Side-chain substitutions in a nanobody against ribonuclease VapC

Our target is ribonuclease VapC from Halobacteria.

Target sequence: MLLDTSFLIDLMNGEEGAVEKARELEADLVQQRLSAMTLFELYYGIARASRSAEERETVESVLASKPIHPADTAVMRKAGRLSGELANDGTPVGDVIIAATAQVVDEPVLTRNESDFDRLGVDIESY

Starting nanobody, numbered sequentially along the chain: QVQLVESGGGMVQPGGSLRLSCAASGFFFSLAHMSWVRRAPGKGPEWVSTISGLGGYTSYADSVKGRFTISRDNAKNTLYLQMNSLKPEDTALYYCARVKIFGGPGEYDHWGQGTQVTVSS

Structure prediction before any mutation:
């Protein structure tokens, strides 16, 4: 399962659906994987936070148990092709990199924003 | 369901002590920054103290520094406030609140019902 950044933020905020889904994944021993793009987005959020040291503590505790797939040549080549095929339809480049990562590792994307991934050719898991 | 249930309030003389507890359920407690917020009669909410999810960072309002100690036991999903050297101006309804991560100052996404603390002769 490749986790979208929004899922992790909802989980850290204790959003009921995210908490229930996380417990389900743990009970079923599902591998929880991250895109390197999620790392960028979380550290961007820490840098802008009014409580940056506290936010970093929480983010790092969540990251410690989850493997991160690098944004390597295979991911970025695929992301470039997906982005080019979308022809500037307004899809954020971060979502394209997450989707490209999911395709490389052959895993569904766990997201609340199904419409953000509909056109990116990945299997979607919602919560 | 997210639940925050405060307890340990009561009536105490000036100079006395109380320990408040907040039992948490329905979320991963150790991921949440937690605050105590109080509301005196006829006044708006006043921030008292905050503790980070793992307890590495604590902060206090100037009015309670040196007298109050925030702590947490993540194995028991419980937040605490040790209140010493209590003064009549500490009389308030004390709330346990969950801090919104990446939110603004004073932004909370869930509150308990509160526990009354009354400091009088």
């Amino acid at each position: 399962m490749l986790l979208d950044t929004s899922f992790l933020i909802d989980l850290m905020n204790g959003e009921e659906g995210a908490v229930e889904k996380a417990r389900e994944l743990e009970a079923d021993l599902v591998q929880q994987r991250l895109s390197a793009m999620t790392l960028f987005e979380l550290y961007y959020g820490i840098a802008r936070a009014s409580r940056s040291a506290e936010e970093r503590e929480t983010v790092e505790s969540v990251l410690a148990s989850k493997p991160i797939h690098p944004a390597d040549t295979a991911v970025m080549r695929k992301a470039g092709r997906l982005s080019g095929e979308l022809a500037n339809d307004g899809t954020p480049v971060g979502d394209v990199i997450i989707a490209a990562t999911a395709q490389v590792v052959d895993e569904p994307v766990l997201t609340r924003n199904e419409s953000d991934f509909d056109r990116l050719g990945v299997d979607i898991e919602s919560y | 369901q997210v639940q925050l249930v405060e307890s340990g309030g009561g009536m105490v003389q000036p100079g006395g002590s109380l320990r408040l507890s907040c039992a948490a359920s329905g979320f991963f407690f150790s991921l949440a920054h937690m605050s105590w917020v109080r509301r005196a009669p006829g006044k708006g909410p006043e921030w008292v103290s905050t503790i980070s999810g793992l307890g590495g960072y604590t902060s206090y309002a100037d009015s309670v520094k040196g007298r109050f100690t925030i702590s947490r036991d993540n194995a028991k999903n419980t937040l605490y406030l040790q209140m010493n050297s209590l003064k009549p101006e500490d009389t308030a309804l004390y709330y346990c609140a969950r801090v919104k991560i990446f939110g603004g100052p004073g932004e909370y996404d869930h509150w308990g019902q509160g526990t009354q603390v009354t400091v009088s002769s």

Every structure and binding outcome we discuss comes from prediction, and none has been measured.

1. We begin in the nanobody's CDR1, with isoleucine in place of His33. The histidine rests against the target's Glu54 and hydrogen-bonds to that residue's backbone, as well as to Glu55 and Thr58. The substitution is predicted to boost binding greatly, and this variant becomes our working design. Isoleucine gives up the hydrogen bonds and simply lies against Glu54 and Glu55. Remember that glutamate has a hydrocarbon stem beneath its charge: a nonpolar side chain may fit those stems better than the polar ring does.

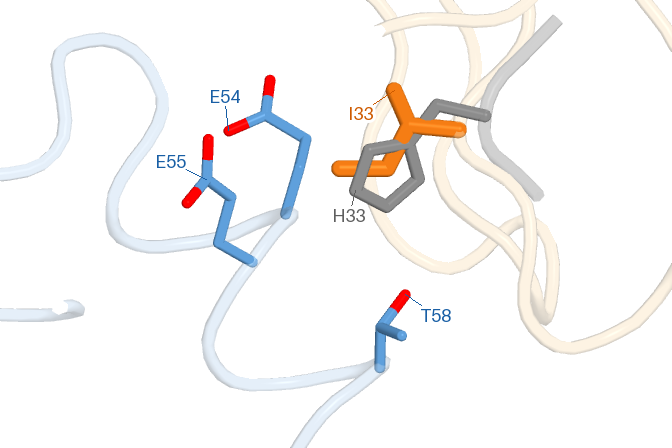
Isoleucine (orange) in place of His33 (gray), with the target's Glu54, Glu55 and Thr58 in blue. Each close-up shows one of several predicted models, with close polar atoms joined by dashes; the text goes by what most predictions agree on, which may be fewer bonds.

2. Now to CDR2, with lysine in place of Tyr57, whose ring lies across Ala53, Glu54 and Glu57 on a target helix. This is predicted to destabilize the complex severely, so we keep tyrosine. Lysine still reaches Ala53 and Glu54 but loses Glu57. You might expect a positive charge to suit these glutamates, yet broad packing seems to matter more here.

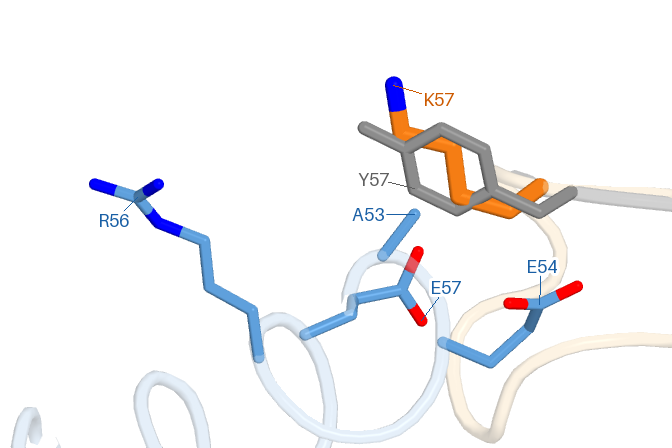
Lysine in place of Tyr57, beside the target's Ala53, Glu54, Arg56 and Glu57.

3. Next door, we have serine in place of Gly56, which hydrogen-bonds through its backbone to the target's Glu57. Serine is predicted to stabilize the complex, and it joins Ile33 in the working design. It also bonds to Glu57, now with a hydroxyl to offer, a natural partner for a carboxylate. That may explain the gain, although the nanobody's Leu31 also picks up a contact with the target's Ser61.

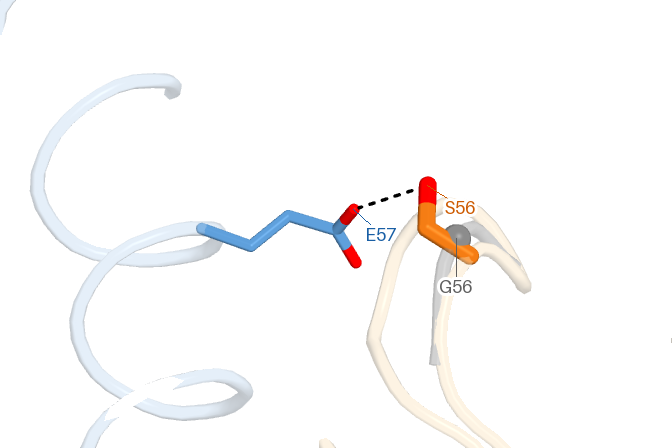
Serine in place of Gly56, with the target's Glu57.

4. Back in CDR1, consider asparagine in place of Phe28. The phenyl ring nestles among the target's Leu11, Val19, Ala22 and Arg23. The change is predicted to diminish binding, and we leave it behind. Asparagine makes no lasting contact with the target, presumably because a short polar amide cannot cover this largely hydrophobic patch.

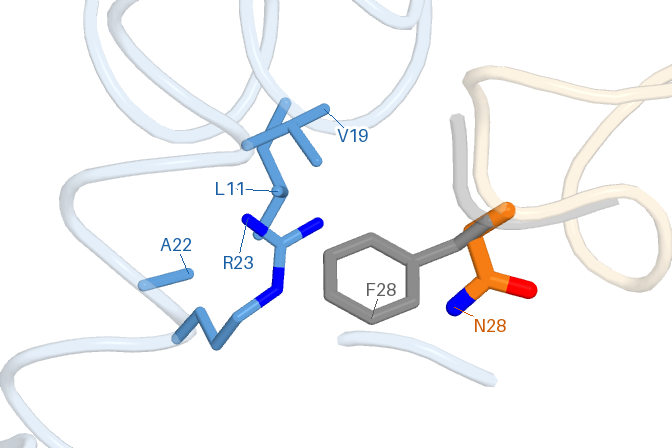
Asparagine in place of Phe28, with the target's Leu11, Val19, Ala22 and Arg23.

5. This round puts arginine in place of Ser52, a CDR2 residue that sits against the target's Glu54 and hydrogen-bonds to Glu57. Arginine is predicted to diminish binding sharply, so serine stays. The modelled complex is too uncertain for us to read new contacts from it. One possibility is that such a long side chain has no room where the loop meets the helix, however attractive its charge.

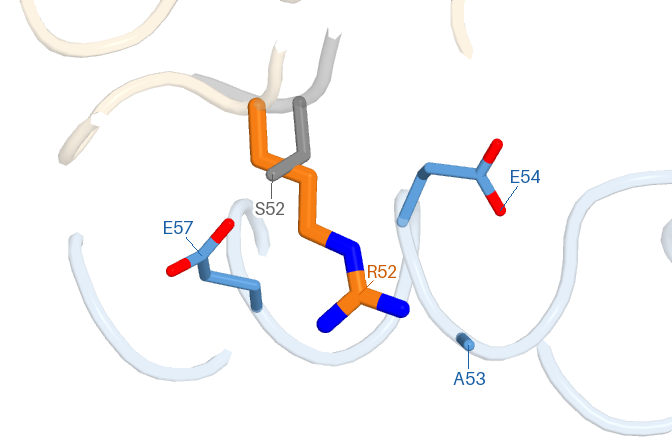
Arginine in place of Ser52, with the target's Ala53, Glu54 and Glu57.

6. We move to CDR3 for proline in place of Lys100, which only grazes the target's Asn13 and Glu55. Predicted binding is essentially unchanged, and the working design keeps lysine. Proline brushes the same residues, suggesting that this side chain contributes little. Notice that some contacts elsewhere lapse without evident cost, including the one between the nanobody's Leu31 and the target's Ser61.

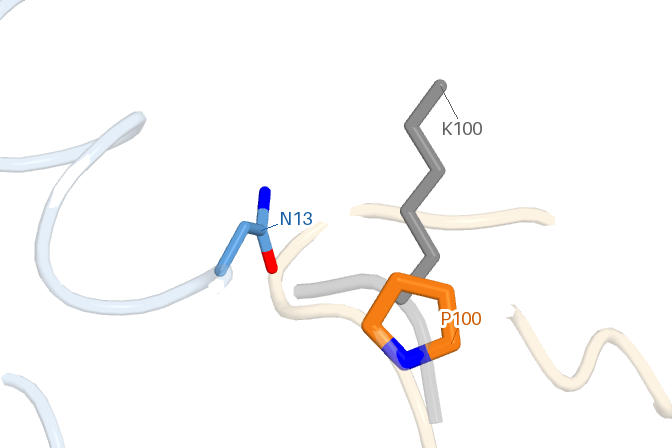
Proline in place of Lys100, near the target's Asn13.

7. One position earlier comes serine in place of Val99, a residue in only glancing contact with the target's Asn13 and Arg51. This substitution is predicted to destabilize the complex and is dropped. Serine is just as peripheral, but the nanobody's Ile101 loses the target's Met12, and Leu31 again loses Ser61. Perhaps valine helps shape CDR3 so that its neighbors can reach the target.

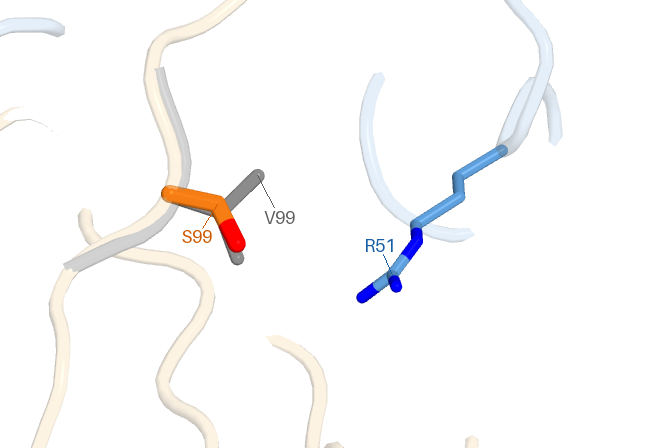
Serine in place of Val99, near the target's Arg51.

8. What about aspartate in place of Phe28, the ring that covers the target's Leu11, Val19, Ala22 and Arg23? It is predicted to diminish binding, so phenylalanine remains. A salt bridge to Arg23 is conceivable, but aspartate finds no steady partner at all. As with asparagine, the likely cost is the loss of hydrophobic contact.

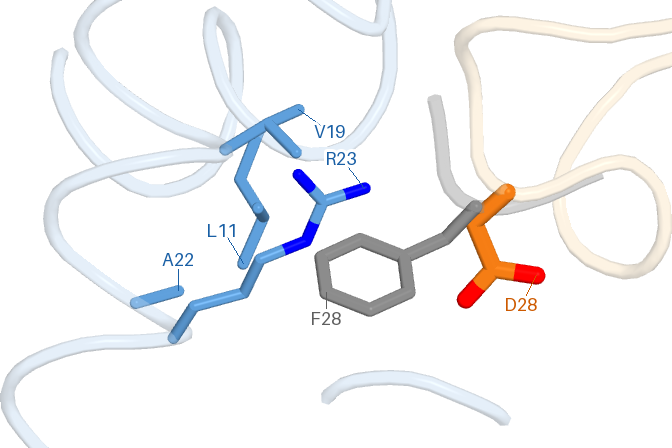
Aspartate in place of Phe28, with the target's Leu11, Val19, Ala22 and Arg23.

9. Here we have valine in place of Tyr57, which spans the target's Ala53, Glu54 and Glu57. Valine is predicted to destabilize the complex, and we set it aside. It holds on to Ala53 and Glu54 but misses Glu57. Being nonpolar is apparently not enough if the side chain is too short to cover this stretch of helix.

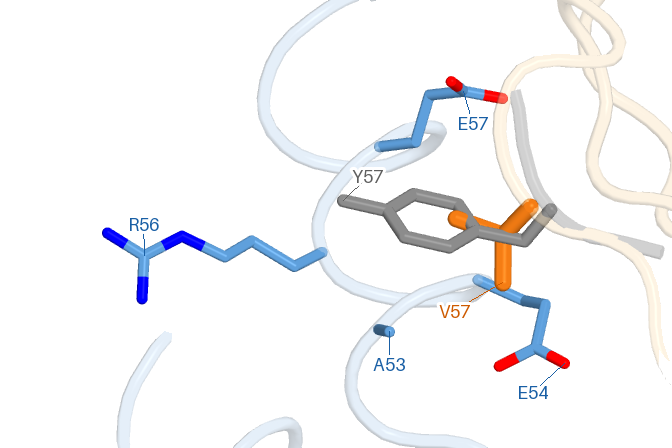
Valine in place of Tyr57, beside the target's Ala53, Glu54, Arg56 and Glu57.

10. In CDR3, take arginine in place of Phe102. The ring is lodged among the target's Ile9, Leu42, Gly45, Ile46 and Glu55, and the backbone hydrogen-bonds to Glu55. The swap is predicted to diminish binding and is not carried forward. Arginine keeps that backbone bond and adds a bond to the backbone of the target's Glu41, but of the packing only Ile9 survives. The new polar link probably cannot repay the loss of a ring from a mostly nonpolar site.

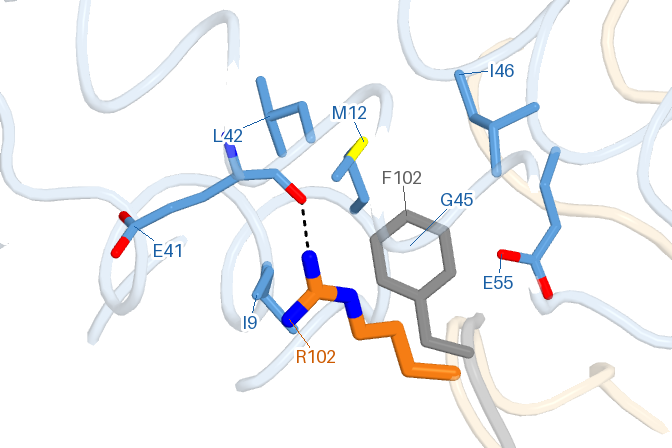
Arginine in place of Phe102, with the target's Ile9, Met12, Glu41, Leu42, Gly45, Ile46 and Glu55.

11. Now try methionine in place of Tyr57, again replacing the ring that lies over the target's Ala53, Glu54 and Glu57. The complex is predicted to be about as stable as before, and tyrosine stays in the working design. Methionine preserves all of those contacts, including the one with Glu57 that lysine and valine lose. So an aromatic ring seems optional, provided the side chain is large and uncharged.

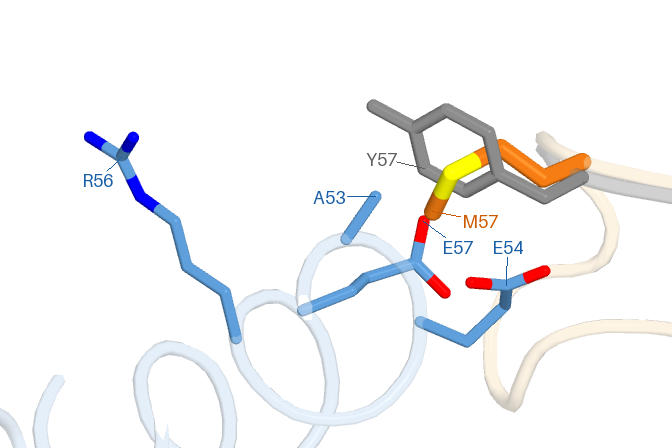
Methionine in place of Tyr57, beside the target's Ala53, Glu54, Arg56 and Glu57.

12. The next round brings proline in place of Val99, the CDR3 residue that skims the target's Asn13 and Arg51. Proline is predicted to diminish binding, so we retain valine. Its own contacts are equally faint, and the nanobody's Ile101 and Leu31 part from the target's Met12 and Ser61, respectively. Seeing the same pattern with serine and proline supports an indirect role for valine in positioning the loop.

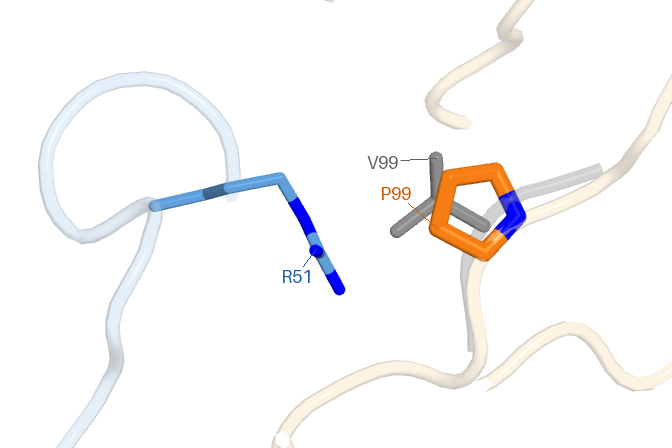
Proline in place of Val99, near the target's Arg51.

13. We return to CDR1 for methionine in place of Leu31. Leucine leans on the target's Ser61 and Val62, while its backbone hydrogen-bonds to Thr58. The substitution is predicted to destabilize the complex, and leucine is kept. Methionine maintains the Thr58 bond and the Val62 contact, trading Ser61 for the target's Leu11. That exchange does not clearly explain the result, though a more flexible chain may cost more to hold still.

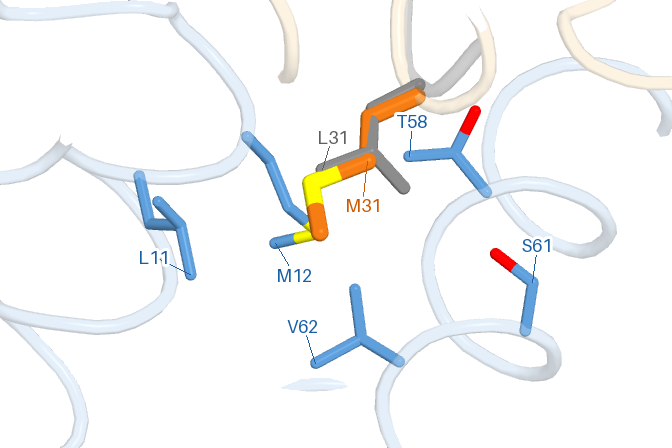
Methionine in place of Leu31, with the target's Leu11, Met12, Thr58, Ser61 and Val62.

14. Consider asparagine in place of Tyr57, CDR2's cover for the target's Ala53, Glu54 and Glu57. This one is predicted to diminish binding, leaving the working design as it is. Asparagine touches only Glu54, probably because it is too short and polar to pack more widely. Among the residues we have seen here, tyrosine and methionine fare best, and only they reach Glu57.

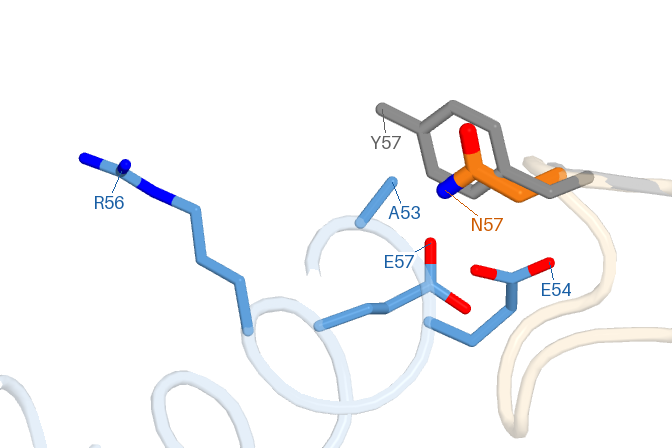
Asparagine in place of Tyr57, beside the target's Ala53, Glu54, Arg56 and Glu57.

15. Farther along CDR3, we have threonine in place of Asp109, which scarcely meets the target's Asn13. Threonine is predicted to boost binding and enters the working design. It settles against Asn13, while the nanobody's Arg98 shifts its packing from the target's Gly14 to Asn13 and gains a hydrogen bond to the backbone of Met12. The benefit may come from the direct contact, from freeing Arg98 of a nearby negative charge, or from both.

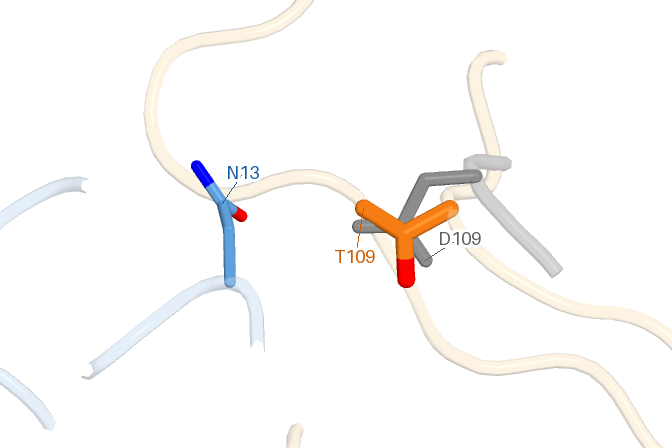
Threonine in place of Asp109, with the target's Asn13.

16. That brings us to lysine in place of Arg98. This CDR3 arginine hydrogen-bonds to the backbone of the target's Met12 and Asn13 and rests against Asn13. Predicted binding holds about level, so arginine stays. Lysine reproduces those contacts, which suggests that either long, positively charged donor can serve the backbone carbonyls here.

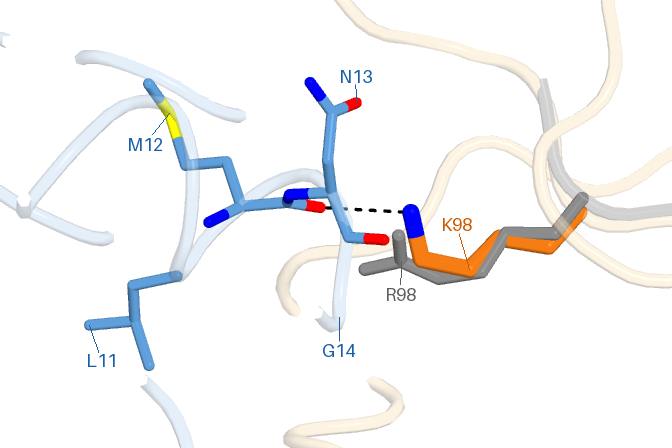
Lysine in place of Arg98, with the target's Leu11, Met12, Asn13 and Gly14.

The best design overall is the one from round 15, with isoleucine in place of His33, serine in place of Gly56 and threonine in place of Asp109. Together they are predicted to boost binding greatly over the starting nanobody, and the interface is modelled with confidence.

Final sequence: QVQLVESGGGMVQPGGSLRLSCAASGFFFSLAIMSWVRRAPGKGPEWVSTISGLGSYTSYADSVKGRFTISRDNAKNTLYLQMNSLKPEDTALYYCARVKIFGGPGEYTHWGQGTQVTVSS

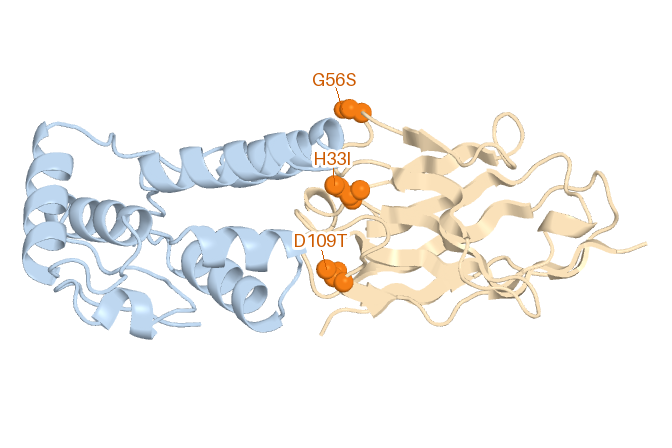
The final complex, with the target in pale blue, the nanobody in pale orange and the side chains that differ from the start as orange spheres.

So what does this target want from a binder? The predictions favor hydrophobic side chains on its nonpolar patches. The nanobody's Phe28 covers the target's Leu11, Val19 and Ala22, its Leu31 meets Val62, and its Phe102 sits among Ile9, Leu42, Gly45 and Ile46. Even on the acidic helix they favor uncharged packing, with isoleucine at nanobody position 33 and a large side chain, tyrosine or methionine, at 57.

The favored polar contacts are specific. The nanobody's small Ser52 and Ser56, along with the backbone of Gly53 and Leu54, hydrogen-bond to the target's Glu57. Around the target's Met12 and Asn13, the predictions favor arginine or lysine at nanobody position 98 and threonine over aspartate at 109. The nanobody's Ile101 also packs there, though it is never varied, and Val99 appears to support it.

The things to avoid, by these predictions, are short polar residues at nanobody position 28, methionine at 31, short side chains at 57, and serine or proline at 99. Be wary, too, of adding positive charge just because the target offers glutamates: arginine at 52 or 102 and lysine at 57 are all predicted to diminish binding.